A greasy patch bordered by charged groups poses a chemical problem: a binder has to cover the nonpolar surface without burying a charge that has no partner. This site, on a polymerase nucleotidyl transferase domain-containing protein from Pseudomonadota, combines a partly hydrophobic helix, a cluster of aspartates and a stretch bearing arginines.

The target: MDKDLVIAKLREHQDELRAAGAEHVSIFGSVARGEATEGSDLDLLVTFSEPVTRSGLGFIGAMSDLKALVDGITGAQSVDIVPGPVTPRSARGERLHRNIERDRADAY

The starting design, a 94-residue minibinder: SLAEYRRLIKDFRAAKKKLQTAYFEYDDTLYEPAPKVIEDLKEIIKLLKELFGGKKTKEVKEDIKDRKEFIKLYMERVKDDPEYVKQLQEILNQ

The two are predicted to dock like this:
Amino acid sequence: MDKDLVIAKLREHQDELRAAGAEHVSIFGSVARGEATEGSDLDLLVTFSEPVTRSGLGFIGAMSDLKALVDGITGAQSVDIVPGPVTPRSARGERLHRNIERDRADAY
Amino acid sequence: SLAEYRRLIKDFRAAKKKLQTAYFEYDDTLYEPAPKVIEDLKEIIKLLKELFGGKKTKEVKEDIKDRKEFIKLYMERVKDDPEYVKQLQEILNQ
């Protein structure tokens, strides 16, 4: 999966993504590093709008609905949504935070 | 109100389905909504009692079953925070 193509598709569809609550979208991980393989996930860091973050149950739904939208837009088979900002709670979370900041590329 | 309860149940069912079918690789993503999820579940329980007075209609029984399944699923996803687990356990017993 090509990094620049993914970013271009996310930008092209940003009105639809914003309407789903995605105020800011970046990619990270292997796609952002140009290292993606057949089994690679598409990893997104997303800032959700305040109406979404105010609802707990709605927030979970919005993350999943956004996965489905990005699947359709990019053709990715596996999309991971990480809501930002990242606040690490564990060693795994610290590694996630470092990987995001090292790799991220803004779509919008 | 009954409309408010039905709206929360609709959101709840959508969230439950998403947790069951969608893969969330990063457990930290589910900690972020946790305080508001707990608030929503408490509101569902409160409204159920106020609106139905403890009557166990088919709809009420199904809603309670679904809620307990969701809480167990969500507890597993936030298990590294004992305060959230404790709060979810308290809700599960209601």

Every verdict on binding here comes from a prediction, and the structures too are computed rather than measured. Each mutant makes a substitution in the running best binder, initially the starting design.

Is the Y74V mutant's binding stronger or weaker? Result: predicted to be much weaker. Y74, in the binder's third helix, rests against target I60. Valine is probably too short to fill that space, and the mutant has no reliably modelled pose.

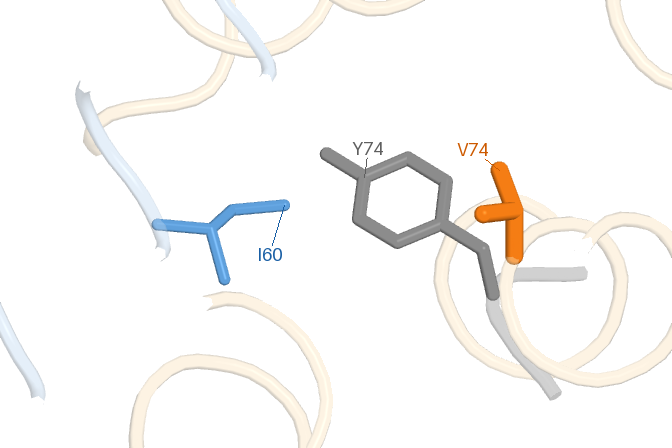
Y74V overlaid on the earlier pose near target I60, with the old side chain gray, the new one orange and the target blue. In every panel, a dashed line is a polar contact in that particular model; the discussion ignores those that don't recur across predictions.

Does K36Q make the binder stick better? Result: no, predicted binding is worse. K36, in the second helix, lies against target R54. Glutamine may lack the reach for that packing, though the mutant's placement is too uncertain to tell.

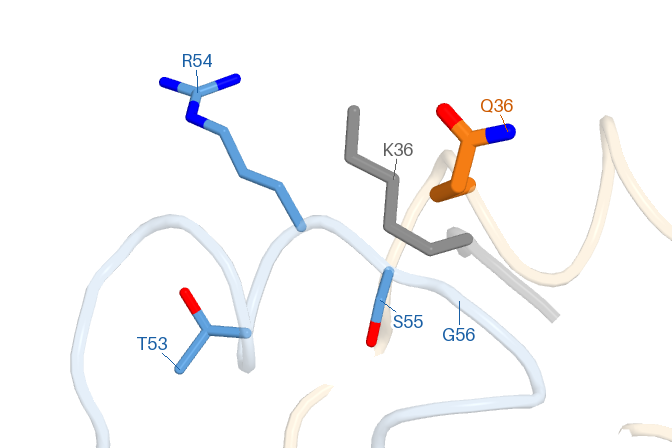
K36Q beside target T53, R54, S55 and G56.

What consequence does V78L have for binding? Result: essentially none is predicted. Neither side chain at this third-helix position keeps in touch with the target. Binder V37 gains a contact with target L57, to no clear benefit.

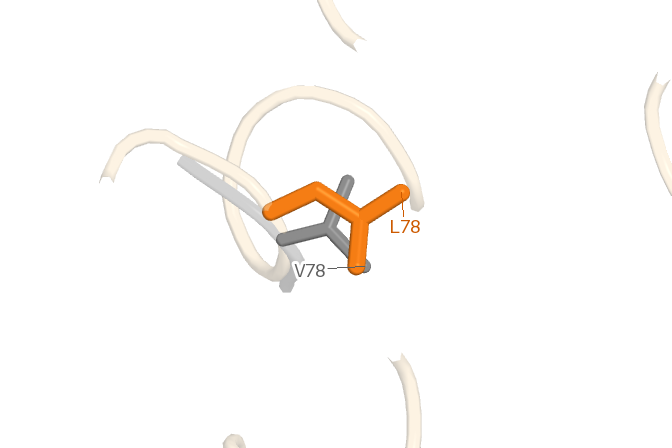
V78L, with no target residue near enough to draw.

Does F70Y leave binding intact? Result: no, it impairs predicted binding. F70, in the third helix, sits against target L57. The added hydroxyl may be unwelcome in that nonpolar setting, but there is no dependable pose to confirm it.

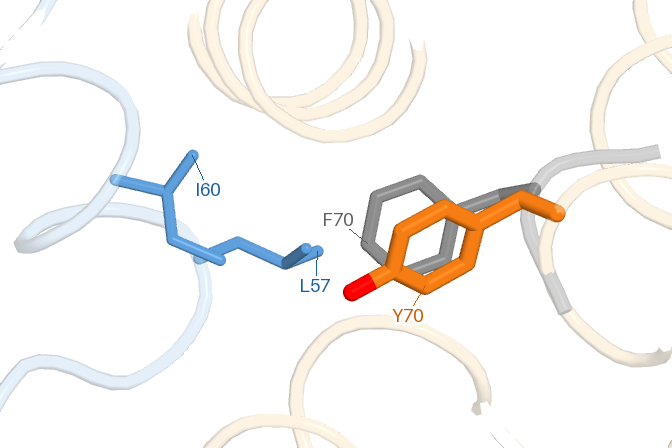
F70Y with target L57 and I60.

Is D28F a stronger or weaker binder than the running best? Result: computed to be weaker. D28, in the second helix, only grazes target P88, R89, S90 and G93. The mutant cannot be placed with confidence; a bulky ring plausibly suits the polar backbone there less well than a carboxylate.

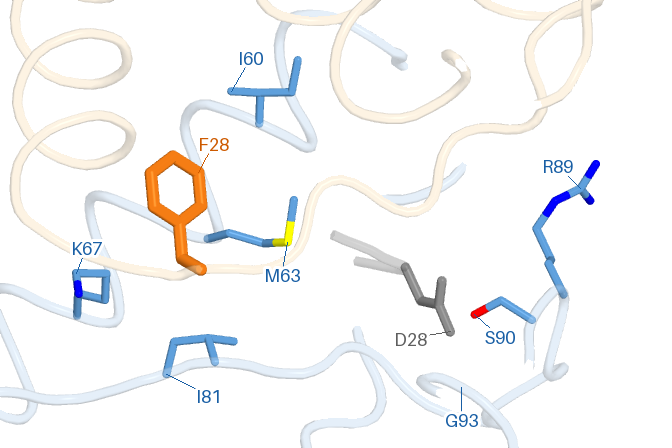
D28F overlaid on the earlier pose, with target residues including R89, S90 and G93.

Does D40P bind more tightly than the running best? Result: no, far less tightly in the prediction. D40, in the second helix, hydrogen bonds to the backbone of target G56 and L57 and touches L57. Proline cannot make those bonds and may also distort the helix, and no trustworthy pose emerges.

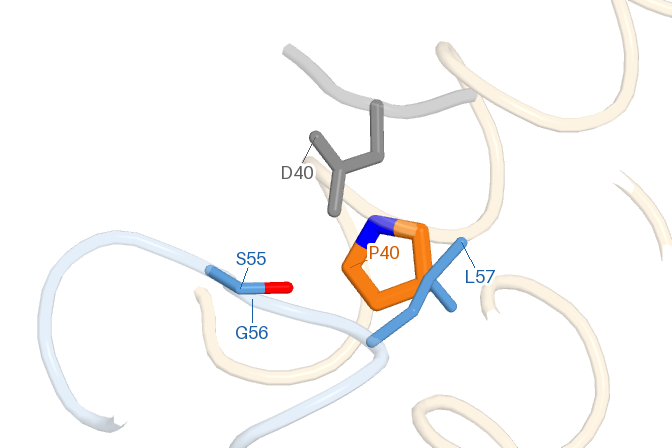
D40P overlaid on the earlier pose beside target S55, G56 and L57.

Stronger or weaker: which word fits T29K? Result: weaker, as modelled. T29, in the second helix, nestles against target V82 and P83. A long, charged lysine probably fits these nonpolar neighbours poorly, although its position is unresolved.

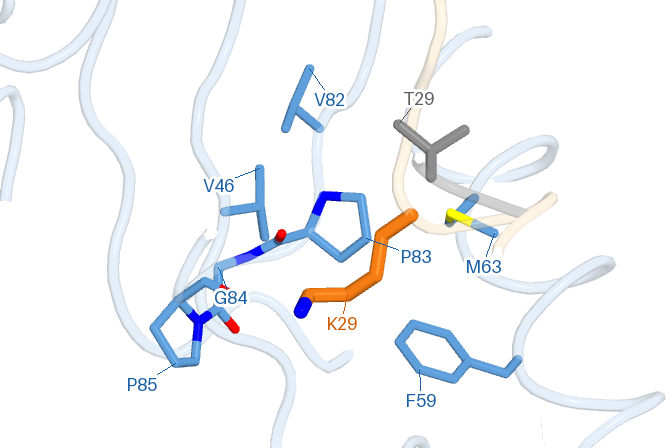
T29K overlaid on the earlier pose, with target residues including F59, V82 and P83.

Does Y84L help the binder hold on? Result: no, it worsens predicted binding. Y84, in the fourth helix, only brushes target R89, and the mutant has no well-defined pose. So light a contact does not explain the loss.

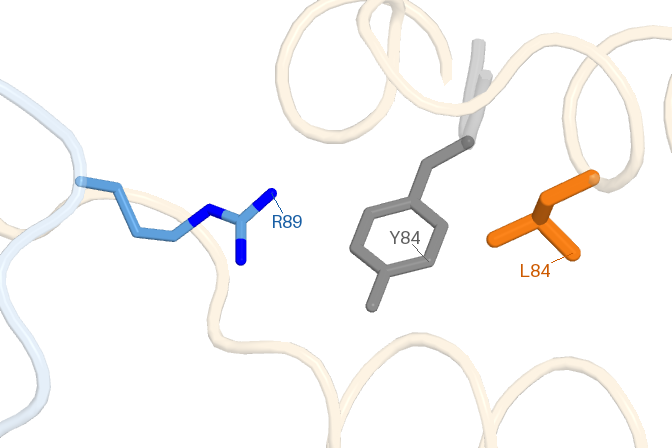
Y84L overlaid on the earlier pose near target R89.

What does K18F do to binding? Result: predicted binding becomes much stronger. K18, in the first helix, touches target S64 and forms a salt bridge with D65. Phenylalanine gives up the bridge but lies against target I60, M63 and S64, and burying that surface is probably worth more than the ion pair. Binder D28 also gains a hydrogen bond to the backbone of target R89. This mutant becomes the running best.

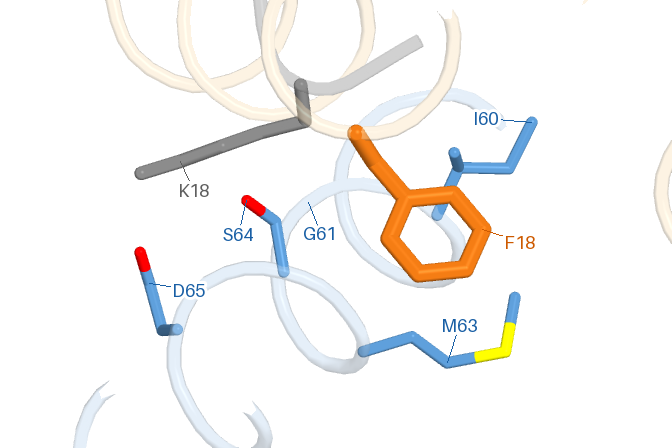
K18F among target I60, G61, M63, S64 and D65.

Is binding preserved with Y23K? Result: yes, and the prediction improves. In the running best, loop residue Y23 merely skims target D80. Lysine forms salt bridges with target D41 and D80, apparently giving the acidic cluster a welcome countercharge. Nearby, binder Y26 gains a hydrogen bond to target D43, and binder F24 a backbone hydrogen bond with target R92. Y23K is carried forward with K18F.

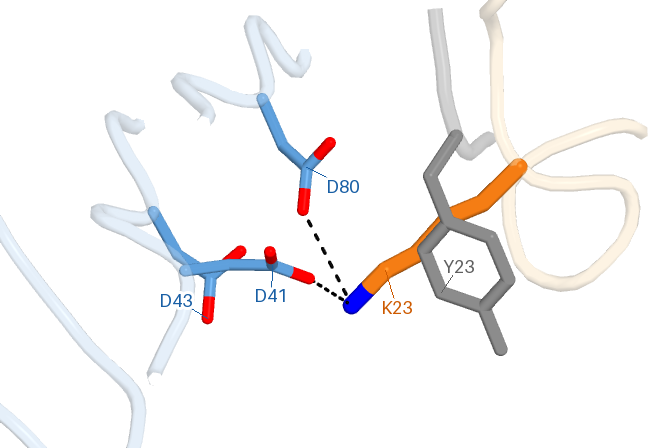
Y23K, with the old binder overlaid on the new pose, beside target D41, D43 and D80.

Is the A15N mutant stronger or weaker than the running best? Result: much weaker in predicted binding. A15, in the first helix, tucks against target I60. Asparagine keeps that contact and adds hydrogen bonds to the backbone of target L57 and G61, but binder D11, A14 and K36 lose contacts with target G58, G61 and R54, respectively. The larger side chain may wedge the surfaces apart.

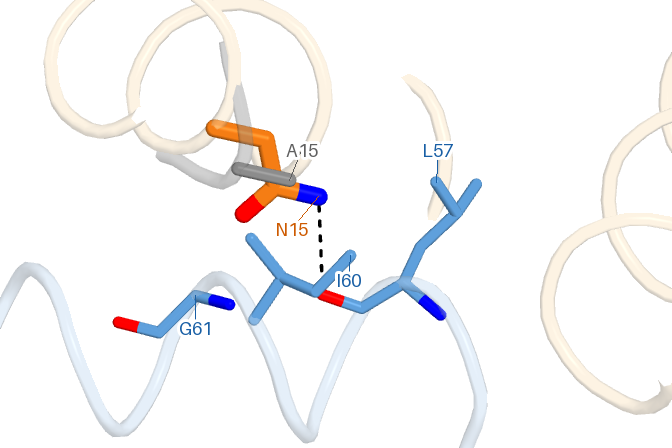
A15N facing target L57, I60 and G61.

Does F12L bind the target more tightly? Result: yes, it is predicted to. By now F12, in the first helix, makes only glancing contact with target L57, whereas leucine settles against it, suggesting a better match of shape. Binder L19 also reaches target I60, although binder K36 loses its hydrogen bond to the backbone of target R54. F12L joins the running best.

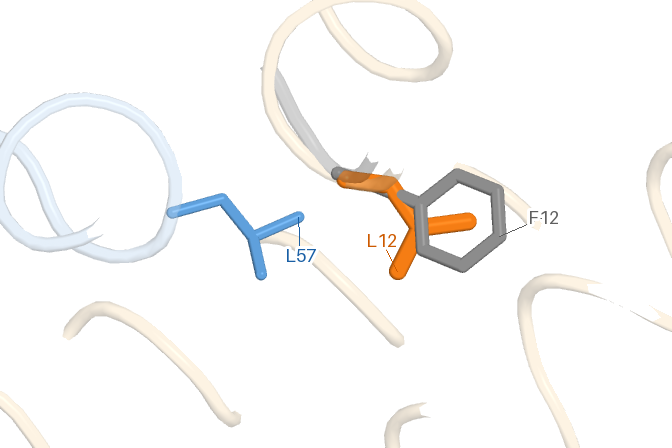
F12L next to target L57.

Which describes binding with D28T, stronger or weaker? Result: computed to be much weaker. D28 now hydrogen bonds to the backbone of target R89 and S90 and to the S90 side chain. Threonine touches target V86, P88 and G93 but makes none of those bonds, which probably accounts for much of the loss. The salt bridge from binder K23 to target D80 also disappears.

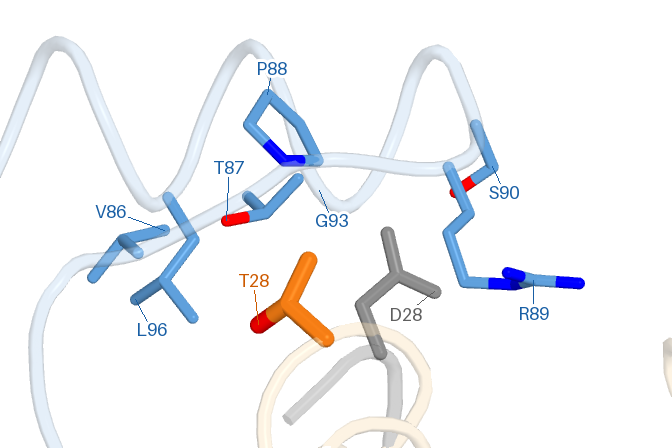
D28T with target residues including V86, P88, R89, S90 and G93.

Does L12Y make the binder stick better? Result: no, predicted binding is far worse. Tyrosine contacts target L57 as leucine does, but binder L19 loses target I60. Since phenylalanine also trails leucine here, an aromatic ring may keep the first helix from seating closely, with the hydroxyl perhaps adding a burial cost.

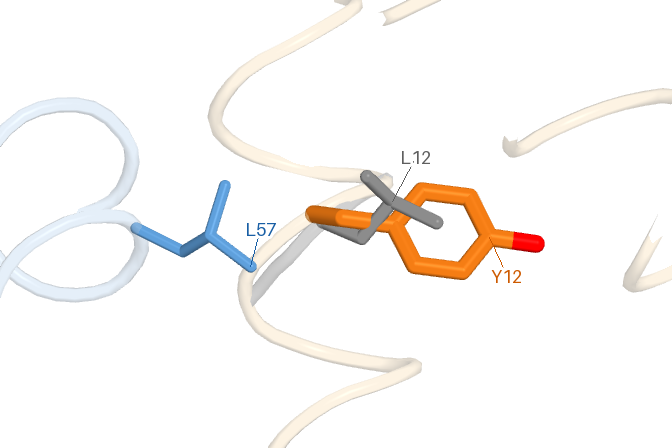
L12Y next to target L57.

What effect does D28E have on binding? Result: it is about unchanged in the prediction. Glutamate reproduces aspartate's hydrogen bonds to target R89 and S90. Set beside the phenylalanine and threonine mutants, this suggests that the carboxylate matters more than the exact length. The running best keeps D28.

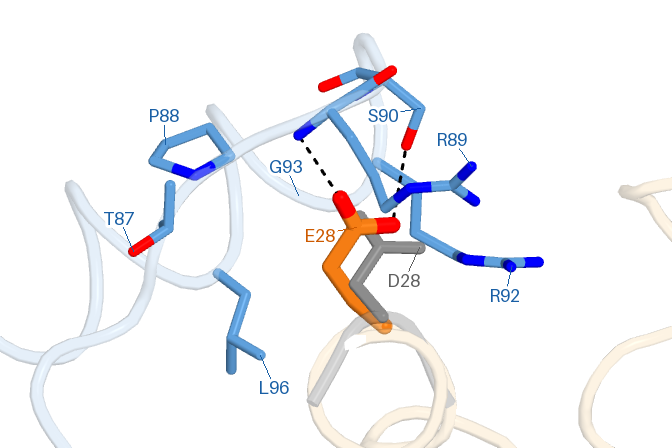
D28E with target residues including R89, S90, R92 and G93.

Does L19V leave binding intact? Result: yes, essentially untouched, as modelled. L19, in the first helix, leans on target I60, which the shorter valine scarcely reaches. That contact seems to count for little by itself, so it is unlikely to explain the position 12 outcomes alone. L19 stays.

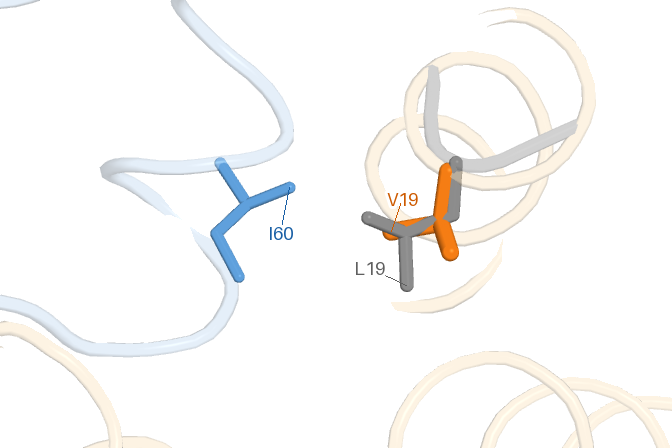
L19V near target I60.

Is Y26R a stronger or weaker binder than the running best? Result: predicted to be weaker. Loop residue Y26 hydrogen bonds to target D43 and lies across target D80, V82 and L96. Arginine keeps those neighbours and forms salt bridges with D43 and D80, while binder E25 loses contact with target R92. The contacts leave the cause open, but a ring may suit this partly nonpolar spot better, especially with binder K23 already supplying positive charge.

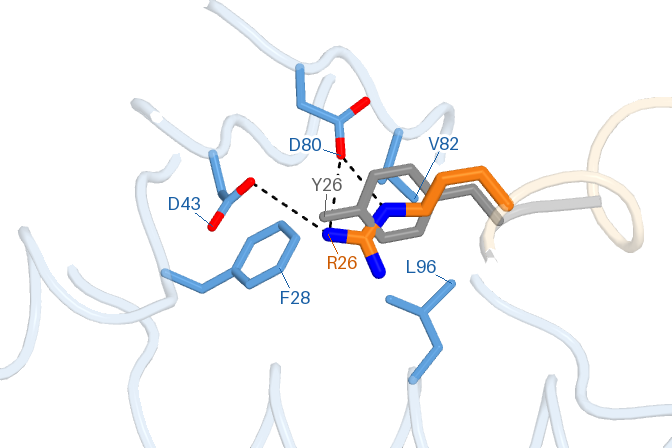
Y26R among target F28, D43, D80, V82 and L96.

The overall best is F12L/K18F/Y23K, with a confidently modelled interface and far stronger predicted binding than the start.

Its sequence: SLAEYRRLIKDLRAAKKFLQTAKFEYDDTLYEPAPKVIEDLKEIIKLLKELFGGKKTKEVKEDIKDRKEFIKLYMERVKDDPEYVKQLQEILNQ

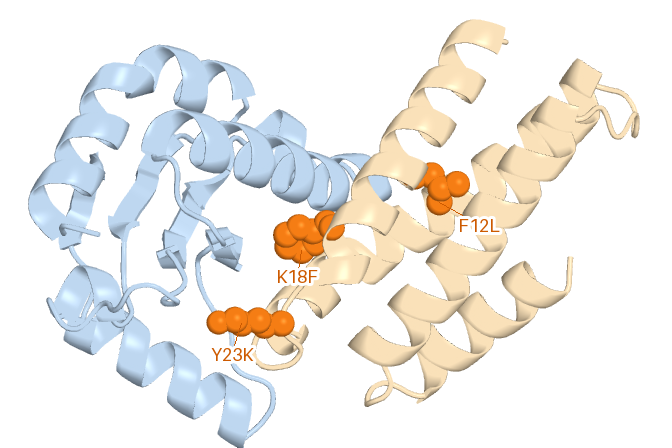
The final complex, with the target pale blue, the binder pale orange and the side chains of F12L/K18F/Y23K as orange spheres.

The predictions favor a binder that covers the target's L57, I60 and M63 with well-fitted hydrophobic side chains: phenylalanine at binder positions 18 and 70, leucine at 12, tyrosine at 74 and a small alanine at 15. Around that patch, they favor aspartate at 40 for the backbone of target G56 and L57, either carboxylate at 28 for target R89 and S90, and lysine at 23 with tyrosine at 26 for the target's aspartates. Binder T29, K36 and Y84 each fare better than the one replacement tried, while positions 19 and 78 tolerate an exchange of leucine and valine.

They disfavor aromatic rings at binder position 12, crowding at 15, arginine at 26, losing the acid at 28, proline at 40, a hydroxyl at 70 and a short side chain at 74. As A15N and Y26R show, extra hydrogen bonds or salt bridges do not guarantee tighter predicted binding.